Side-chain changes in a nanobody against an actinomycete protein kinase

The target was a protein kinase from Actinomycetes, possibly a single domain of it, and the binder was a 118-residue nanobody. Both chains are numbered sequentially.

Target sequence: MNSWVHPISPAVQWQAEDPEWIALGFEIVRGRHADLTAGSDDLPTVVEVLNRIGGLPLPEVAVDWHETRWDRYTDRPELLRGDALLYTDIHWSNIIIGERTWAVDWAWPTRGAAVIDPALLVIQLIAAGHSPEQAEEWASGCPAWKDADSEVIDAFAAANAFMYRTLADRRPDEPWLSAMATATRTWAHHRAVPGDEAR

Starting nanobody: EVQLVESGGGLVQPGGSLRLSCTASGMISSMNVMGWYRQAPGNQRELAATILSETVINYADSVKGRFTISRDKNTVYLQMNSLKPEDTAVYYCHLSEFFPGGWTLHYWGQGTQVTVSS

Here is the predicted structure of the unmutated complex.
């Protein structure tokens, strides 16, 4: 995967091979984690990173890596299908700001609807204190967001609100899950879609 | 290595107010949930309030409308108004960090006593 995402990831330092996989050593990344809070000067750079990821071709190895993590939380899982290579792990700790900007820790890339990565950024920005309007304005810097049908965005917002409410109910001792349930419900409300419609 | 220092507890009459504060120090990720839990004698520790950001706040039903949580970077505050004898407890500051892969780390303060008594 690193060779596929080389323009955005640390340069390969060394490699080893066997018949079924290749091991790659990476350059030590020096920098700081992106600041996602309102008013941060890092936000244009974060949007640019997502746009570079969205411009990557789907590698042949990823043809069957369908994104299904939200399928059980929506009655329209077909809306989440697509041909985009998705990073999906949009998190402050995974974007390093320095002389170059890196998206690190590509643990679970998938194939799906292009809007999913910028939509995950919207959720992270709301969690970081942005209003839903401000968060979506940042996402509008992504062609994948601008080109998406609102029906897909609405379904994804509802799916995330349902998912995090379900997780928070099962693990009430994890305040992070309650925090994400609040953030995704706020987004669902902004989209005028159900925030916890499993009932 | 994260350390939490609480202050602001004390004795107050019913209907009175107190303001708790807690400052976190050490190596802390920029995205963390801070909050307050309380434990009355003979009871389990229970959530009072948590805050990730000013738009992401949660309250226990028993304190809604009376308590207000707020945050300035690594310092969290709990404004407690209209205090009742039932609010008597040790109040613990809490910080949790969330990491990719579902990992969390939890940190607790030493606690500060709040007593609401006539």
């Amino acid at each position: 995967m690193n060779s596929w995402v080389h323009p955005i990831s640390p340069a390969v330092q060394w490699q080893a091979e066997d018949p079924e996989w290749i091991a790659l050593g990476f350059e030590i990344v020096r920098g700081r984690h992106a600041d996602l809070t309102a008013g941060s000067d890092d936000l244009p750079t974060v949007v640019e990173v997502l746009n570079r990821i969205g411009g990557l071709p789907l590698p042949e190895v990823a043809v069957d890596w369908h994104e299904t993590r939200w399928d059980r939380y929506t009655d329209r899982p077909e809306l989440l299908r697509g041909d985009a290579l998705l990073y999906t792990d949009i998190h402050w700790s995974n974007i390093i700001i320095g002389e170059r900007t890196w998206a690190v820790d590509w643990a679970w890339p998938t194939r799906g609807a292009a809007v999913i990565d910028p939509a995950l950024l919207v959720i992270q920005l709301i969690a970081a204190g942005h209003s839903p309007e401000q968060a979506e304005e940042w996402a509008s810097g992504c062609p994948a967001w601008k080109d998406a049908d609102s029906e897909v965005i609405d379904a994804f917002a509802a799916a995330n609100a349902f998912m995090y409410r379900t997780l928070a109910d099962r693990r009430p001792d994890e305040p992070w899950l309650s925090a994400m349930a609040t953030a995704t419900r706020t987004w669902a409300h902004h989209r005028a879609v159900p925030g916890d419609e499993a009932r | 290595e994260v350390q939490l220092v609480e202050s602001g507890g004390g004795l107050v009459q019913p209907g009175g107010s107190l303001r708790l504060s807690c400052t976190a120090s050490g190596m802390i990720s920029s995205m963390n949930v801070m909050g307050w839990y309380r434990q009355a004698p003979g009871n389990q520790r229970e959530l009072a309030a948590t805050i990730l950001s000013e738009t992401v706040i949660n309250y226990a039903d028993s304190v809604k409308g009376r308590f207000t949580i707020s945050r300035d970077k690594n310092t969290v505050y709990l404004q407690m108004n209209s205090l009742k004898p039932e609010d008597t407890a040790v109040y613990y500051c809490h910080l949790s960090e969330f990491f990719p892969g579902g990992w969390t780390l939890h940190y607790w303060g030493q606690g500060t006593q709040v007593t609401v008594s006539s």

The site was largely helical, centred on target W92, I126–G129 and E174–A183. All structures and binding outcomes were predicted, and none was measured. Each mutant was made from, and compared with, the best design at that point, called the template.

1. S53M replaced a CDR2 serine that hydrogen-bonded to the backbone of target A127 and G129 and lay against A128. Predicted binding was reduced, and the mutant was set aside. It could not be placed reliably on the kinase. Methionine lacks the hydroxyl and was probably too long to sit so near the target's main chain.

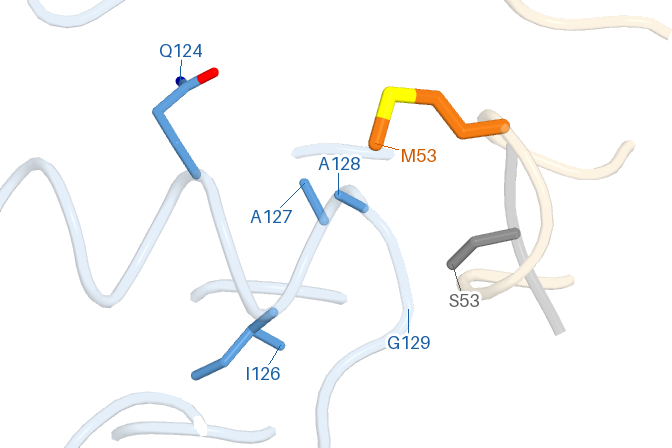
S53M overlaid on the template's pose beside target I126–G129, with the old side chain gray, the new one orange and target residues blue. The close-ups each come from a single predicted structure, whose polar contacts are dashed; the text goes by what most predictions agree on, which may be fewer bonds.

2. S53L altered the same serine, while T104R replaced a CDR3 threonine hydrogen-bonded to target E174. Predicted binding was essentially unchanged, and the template stayed. The nanobody took a different pose, with neither new residue in steady contact, so the tie did not show that either suited the original arrangement.

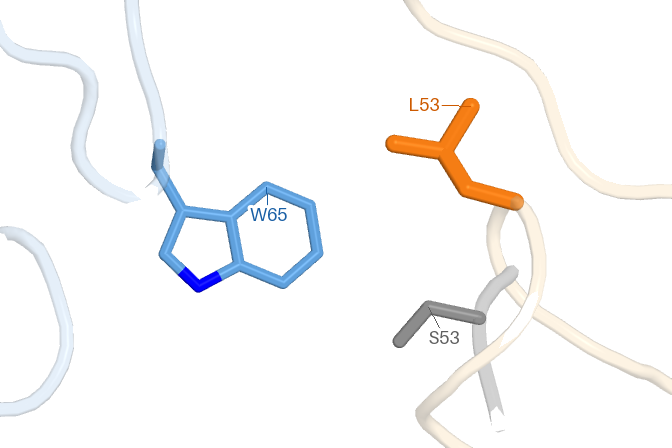
S53L near target W65, with the template overlaid on the mutant's pose.

3. S30I changed a CDR1 serine without lasting target contact, and I57K a CDR2 isoleucine that grazed target T182. The mutant ranked higher and became the template. Binder I30 rested against target H33 and W92, while binder K57 remained marginal. Added nonpolar contact with those rings was a plausible cause, although the changes were not tested separately.

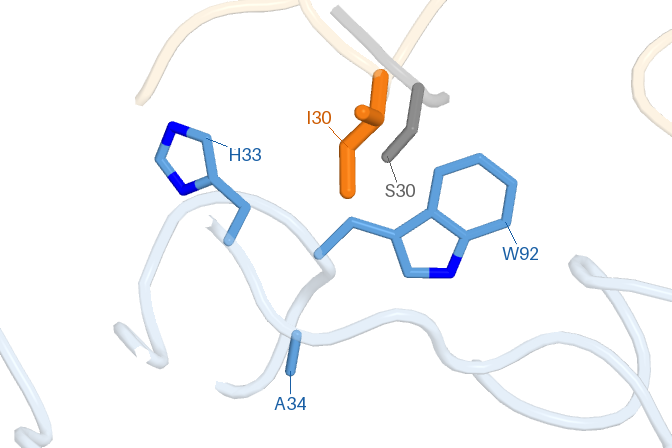
S30I beside target H33, A34 and W92.

4. I30A shortened the isoleucine touching target H33 and W92, and V33W enlarged a CDR1 valine lying on target P175 and W176. The modelled interaction became much weaker, and neither change was kept. No dependable pose emerged. Lost contact at binder position 30, crowding by the tryptophan, or both could have been responsible.

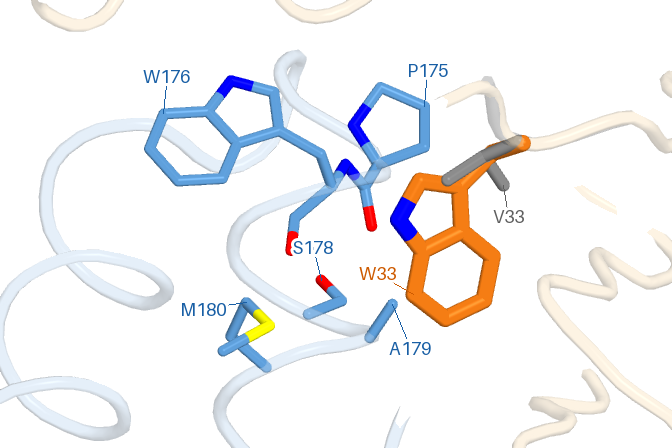
V33W overlaid on the template's pose near target P175, W176 and A179.

5. S96R replaced a CDR3 serine that only brushed target P175. The change was predicted to diminish binding sharply and was dropped. The complex had no well-defined arrangement. Although target D173 and E174 offered negative charge nearby, arginine probably needed more room than P175 and W176 left.

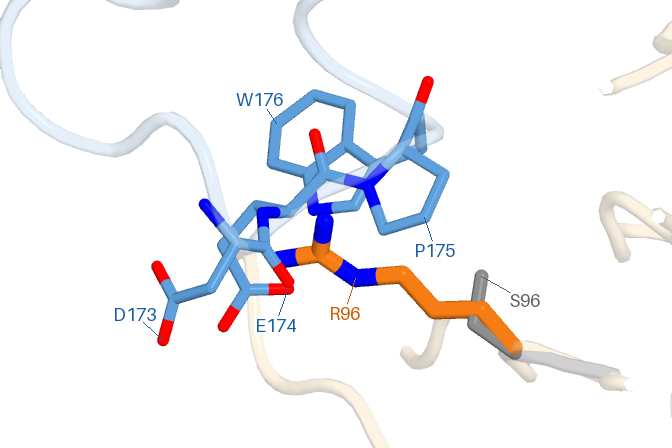
S96R overlaid on the template's pose beside target D173–W176.

6. S53T added a methyl group to the serine bonded to the backbone of target A127 and G129, and N58G removed a CDR2 side chain hydrogen-bonded to target T182. This mutant ranked far lower and was discarded. Its placement was uncertain. Threonine retained a hydroxyl but may have been too bulky, and glycine could not replace the asparagine's bond.

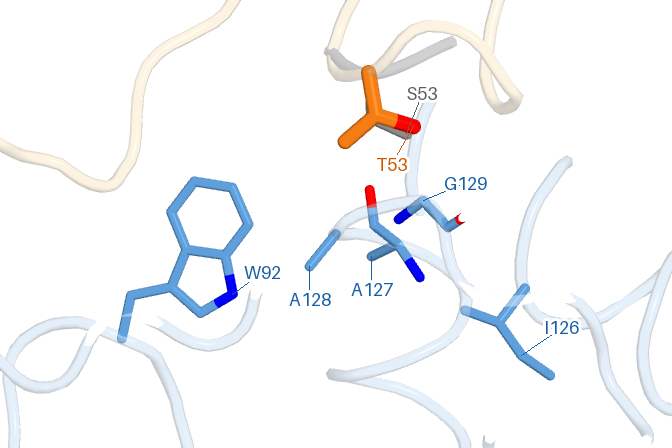
S53T overlaid on the template's pose near target W92 and I126–G129.

7. N58Y alone exchanged that partner of target T182 for an aromatic residue. Predicted binding fell steeply, so the asparagine stayed. Again no reliable pose was found. Together with the glycine mutant, this suggested that the position needed a compact polar group able to bond to the target's threonine.

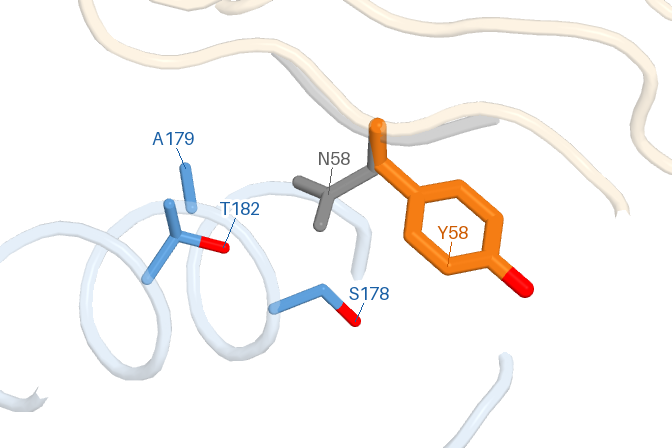
N58Y overlaid on the template's pose beside target S178, A179 and T182.

8. T55V replaced a CDR2 threonine that hydrogen-bonded to the backbone of target I126 and touched G129, and T104S trimmed the threonine bonded to target E174. Predicted binding improved, and both changes entered the template. Binder V55 still touched G129 but lost the backbone bond, while binder S104 kept the bond to E174. The hydroxyl at position 55 thus seemed dispensable, though the contacts did not explain the gain.

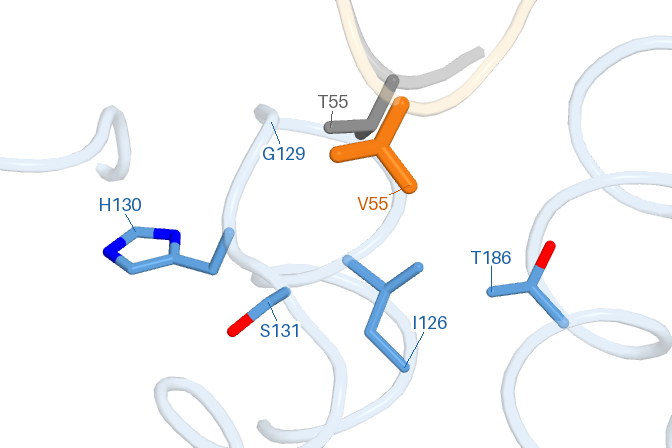
T55V near target I126, G129, H130 and T186.

9. S53N changed the serine, which now bonded to the backbone of target A127 and touched A128, while K57G removed the lysine skimming target T182. The modelled interaction weakened greatly, and the template was retained. The mutant lacked a credible pose. Asparagine, though polar, may have been too large, or glycine may have loosened CDR2.

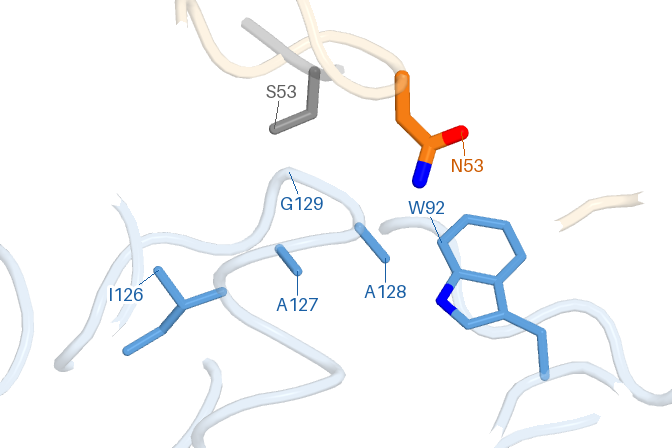
S53N overlaid on the template's pose near target W92 and I126–G129.

10. V33I lengthened by one carbon the valine lying on target P175 and W176. This was predicted to boost binding and was carried forward. Isoleucine kept both partners, probably filling the space against their rings more snugly. Elsewhere, binder S96 gained a hydrogen bond to target W176, binder M31 gained contact with target A128, and binder I30 exchanged target W92 for D35.

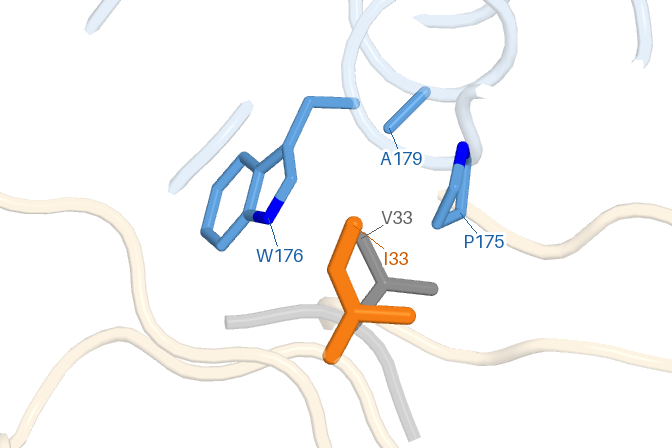
V33I beside target P175, W176 and A179.

11. N32Y replaced a CDR1 asparagine that scarcely reached target W176, and F98Y added a hydroxyl to a CDR3 ring resting on target H91 and W176. The modelled interaction grew stronger, making this mutant the template. Binder Y32 remained peripheral, and binder Y98 kept the same partners. The contacts therefore revealed neither why it helped nor which change mattered.

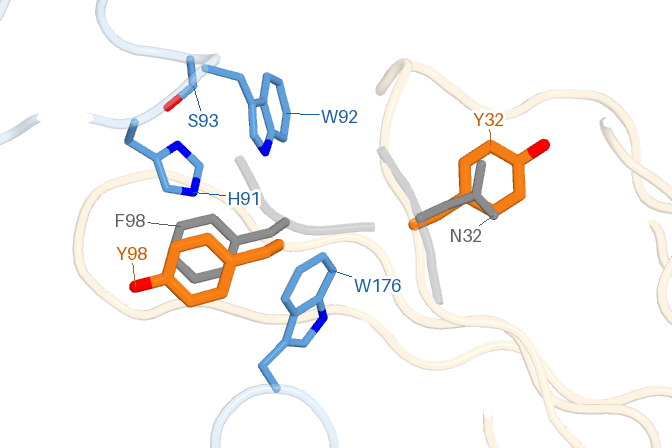
F98Y and N32Y with target H91, W92, S93 and W176.

12. S96G removed the serine side chain hydrogen-bonded to target W176. The mutant ranked lower and was not adopted. Glycine made no persistent target contact, so the lost bond, perhaps with added flexibility, was the likely cost. Taken with the arginine result, this pointed to a small polar residue here.

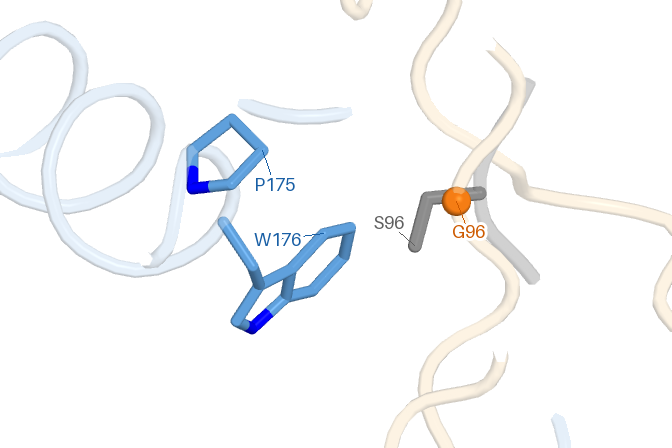
S96G beside target P175 and W176.

13. I33E put an acid in place of the isoleucine on target P175 and W176, and H106R replaced a CDR3 histidine that now leaned on P175. Predicted binding was greatly reduced, and both changes were abandoned. No trustworthy pose was obtained. Burying charge against these rings was probably unfavourable, but neither change could be singled out.

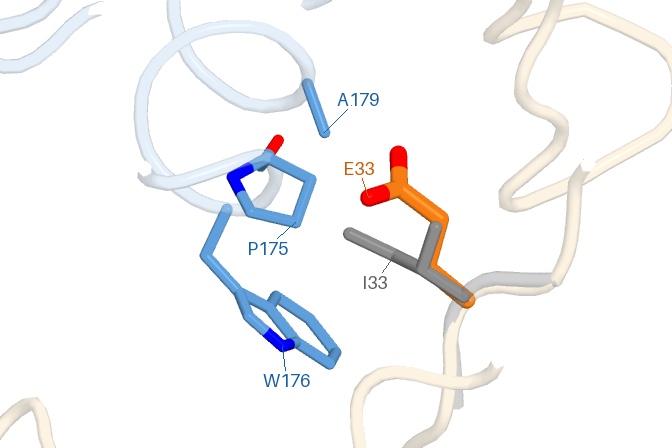
I33E overlaid on the template's pose near target P175, W176 and A179.

14. S29N changed a CDR1 serine touching target W92, and Y98A removed the ring contacting target H91 and W176. The mutant ranked about level with the template, which was kept. Binder N29 still met W92, and binder A98 retained W176 but lost H91. The ring appeared inessential, unless the asparagine offset its loss.

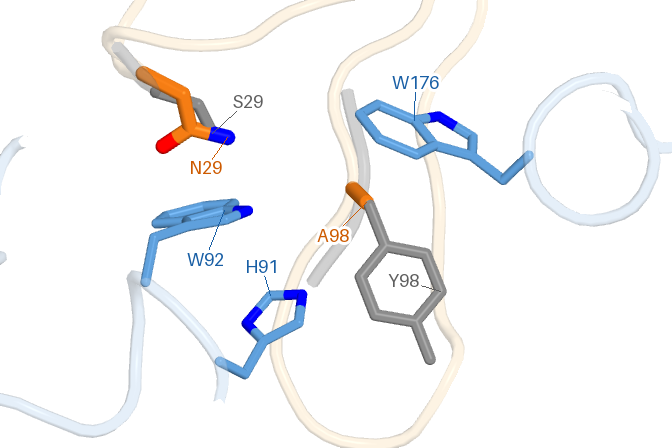
Y98A and S29N with target H91, W92 and W176.

15. K57R exchanged the lysine at the edge of target T182, and P100R replaced a CDR3 proline resting on target S93. The modelled interaction was weaker, and the template stood. Binder R57 remained marginal, and binder R100 had no stable contact. Binder L52, S96 and Y98 all lost target W176, while binder W103 gained it, binder Y98 reached target S93, and binder N58 bonded to the backbone of target S178. Losing the rigid proline may have reshaped CDR3.

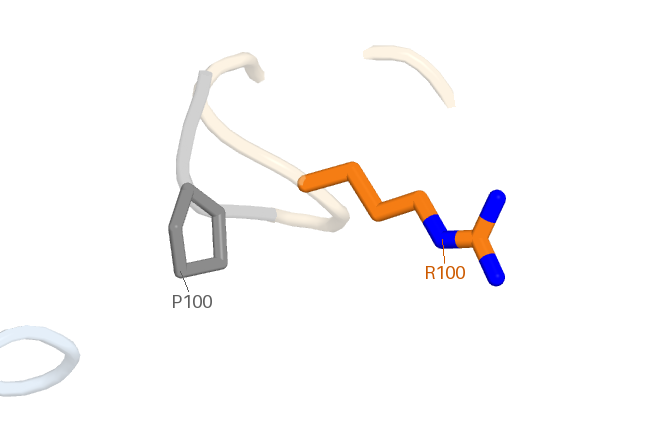
P100R, with the template overlaid on the mutant's pose and no target residue close enough to be drawn.

The best design was mutant 11, carrying S30I, N32Y, V33I, T55V, I57K, F98Y and T104S. It ranked far above the starting nanobody, and its predicted interface was well defined.

Final nanobody: EVQLVESGGGLVQPGGSLRLSCTASGMISIMYIMGWYRQAPGNQRELAATILSEVVKNYADSVKGRFTISRDKNTVYLQMNSLKPEDTAVYYCHLSEYFPGGWSLHYWGQGTQVTVSS

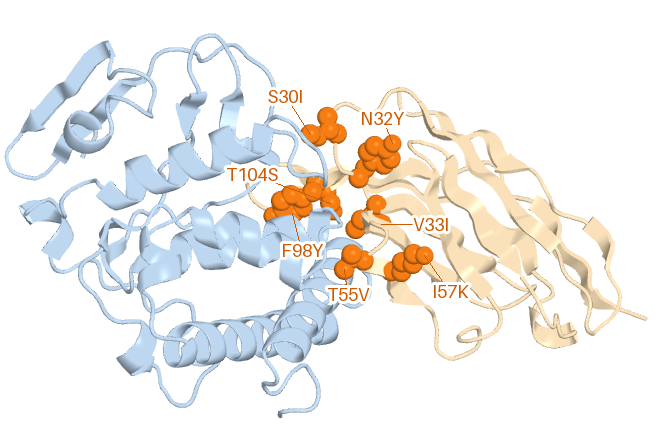
The final complex, with the target pale blue, the binder pale orange and the changed side chains as orange spheres.

Overall, the predictions favoured medium-sized nonpolar side chains on the target's rings and alanines. Binder I33 covered target P175 and W176, with binder H106 also on P175. Binder L52 and V56, never varied, spanned target A127 and A179, while binder S29 and M31 met target W92. The preferred design also had isoleucine at binder position 30 and valine at 55, each introduced as part of a pair.

Compact polar residues supplied the hydrogen bonds: binder S53 to the backbone of target A127, binder N58 to target T182, binder S96 to target W176, and binder S104 to target E174. No replacement for binder S53 gave a reliable model of the original pose. The predictions argued against large side chains at binder positions 53, 58 and 96, against glycine at 96 and, less certainly, against tryptophan or charge at 33 and the loss of proline at 100.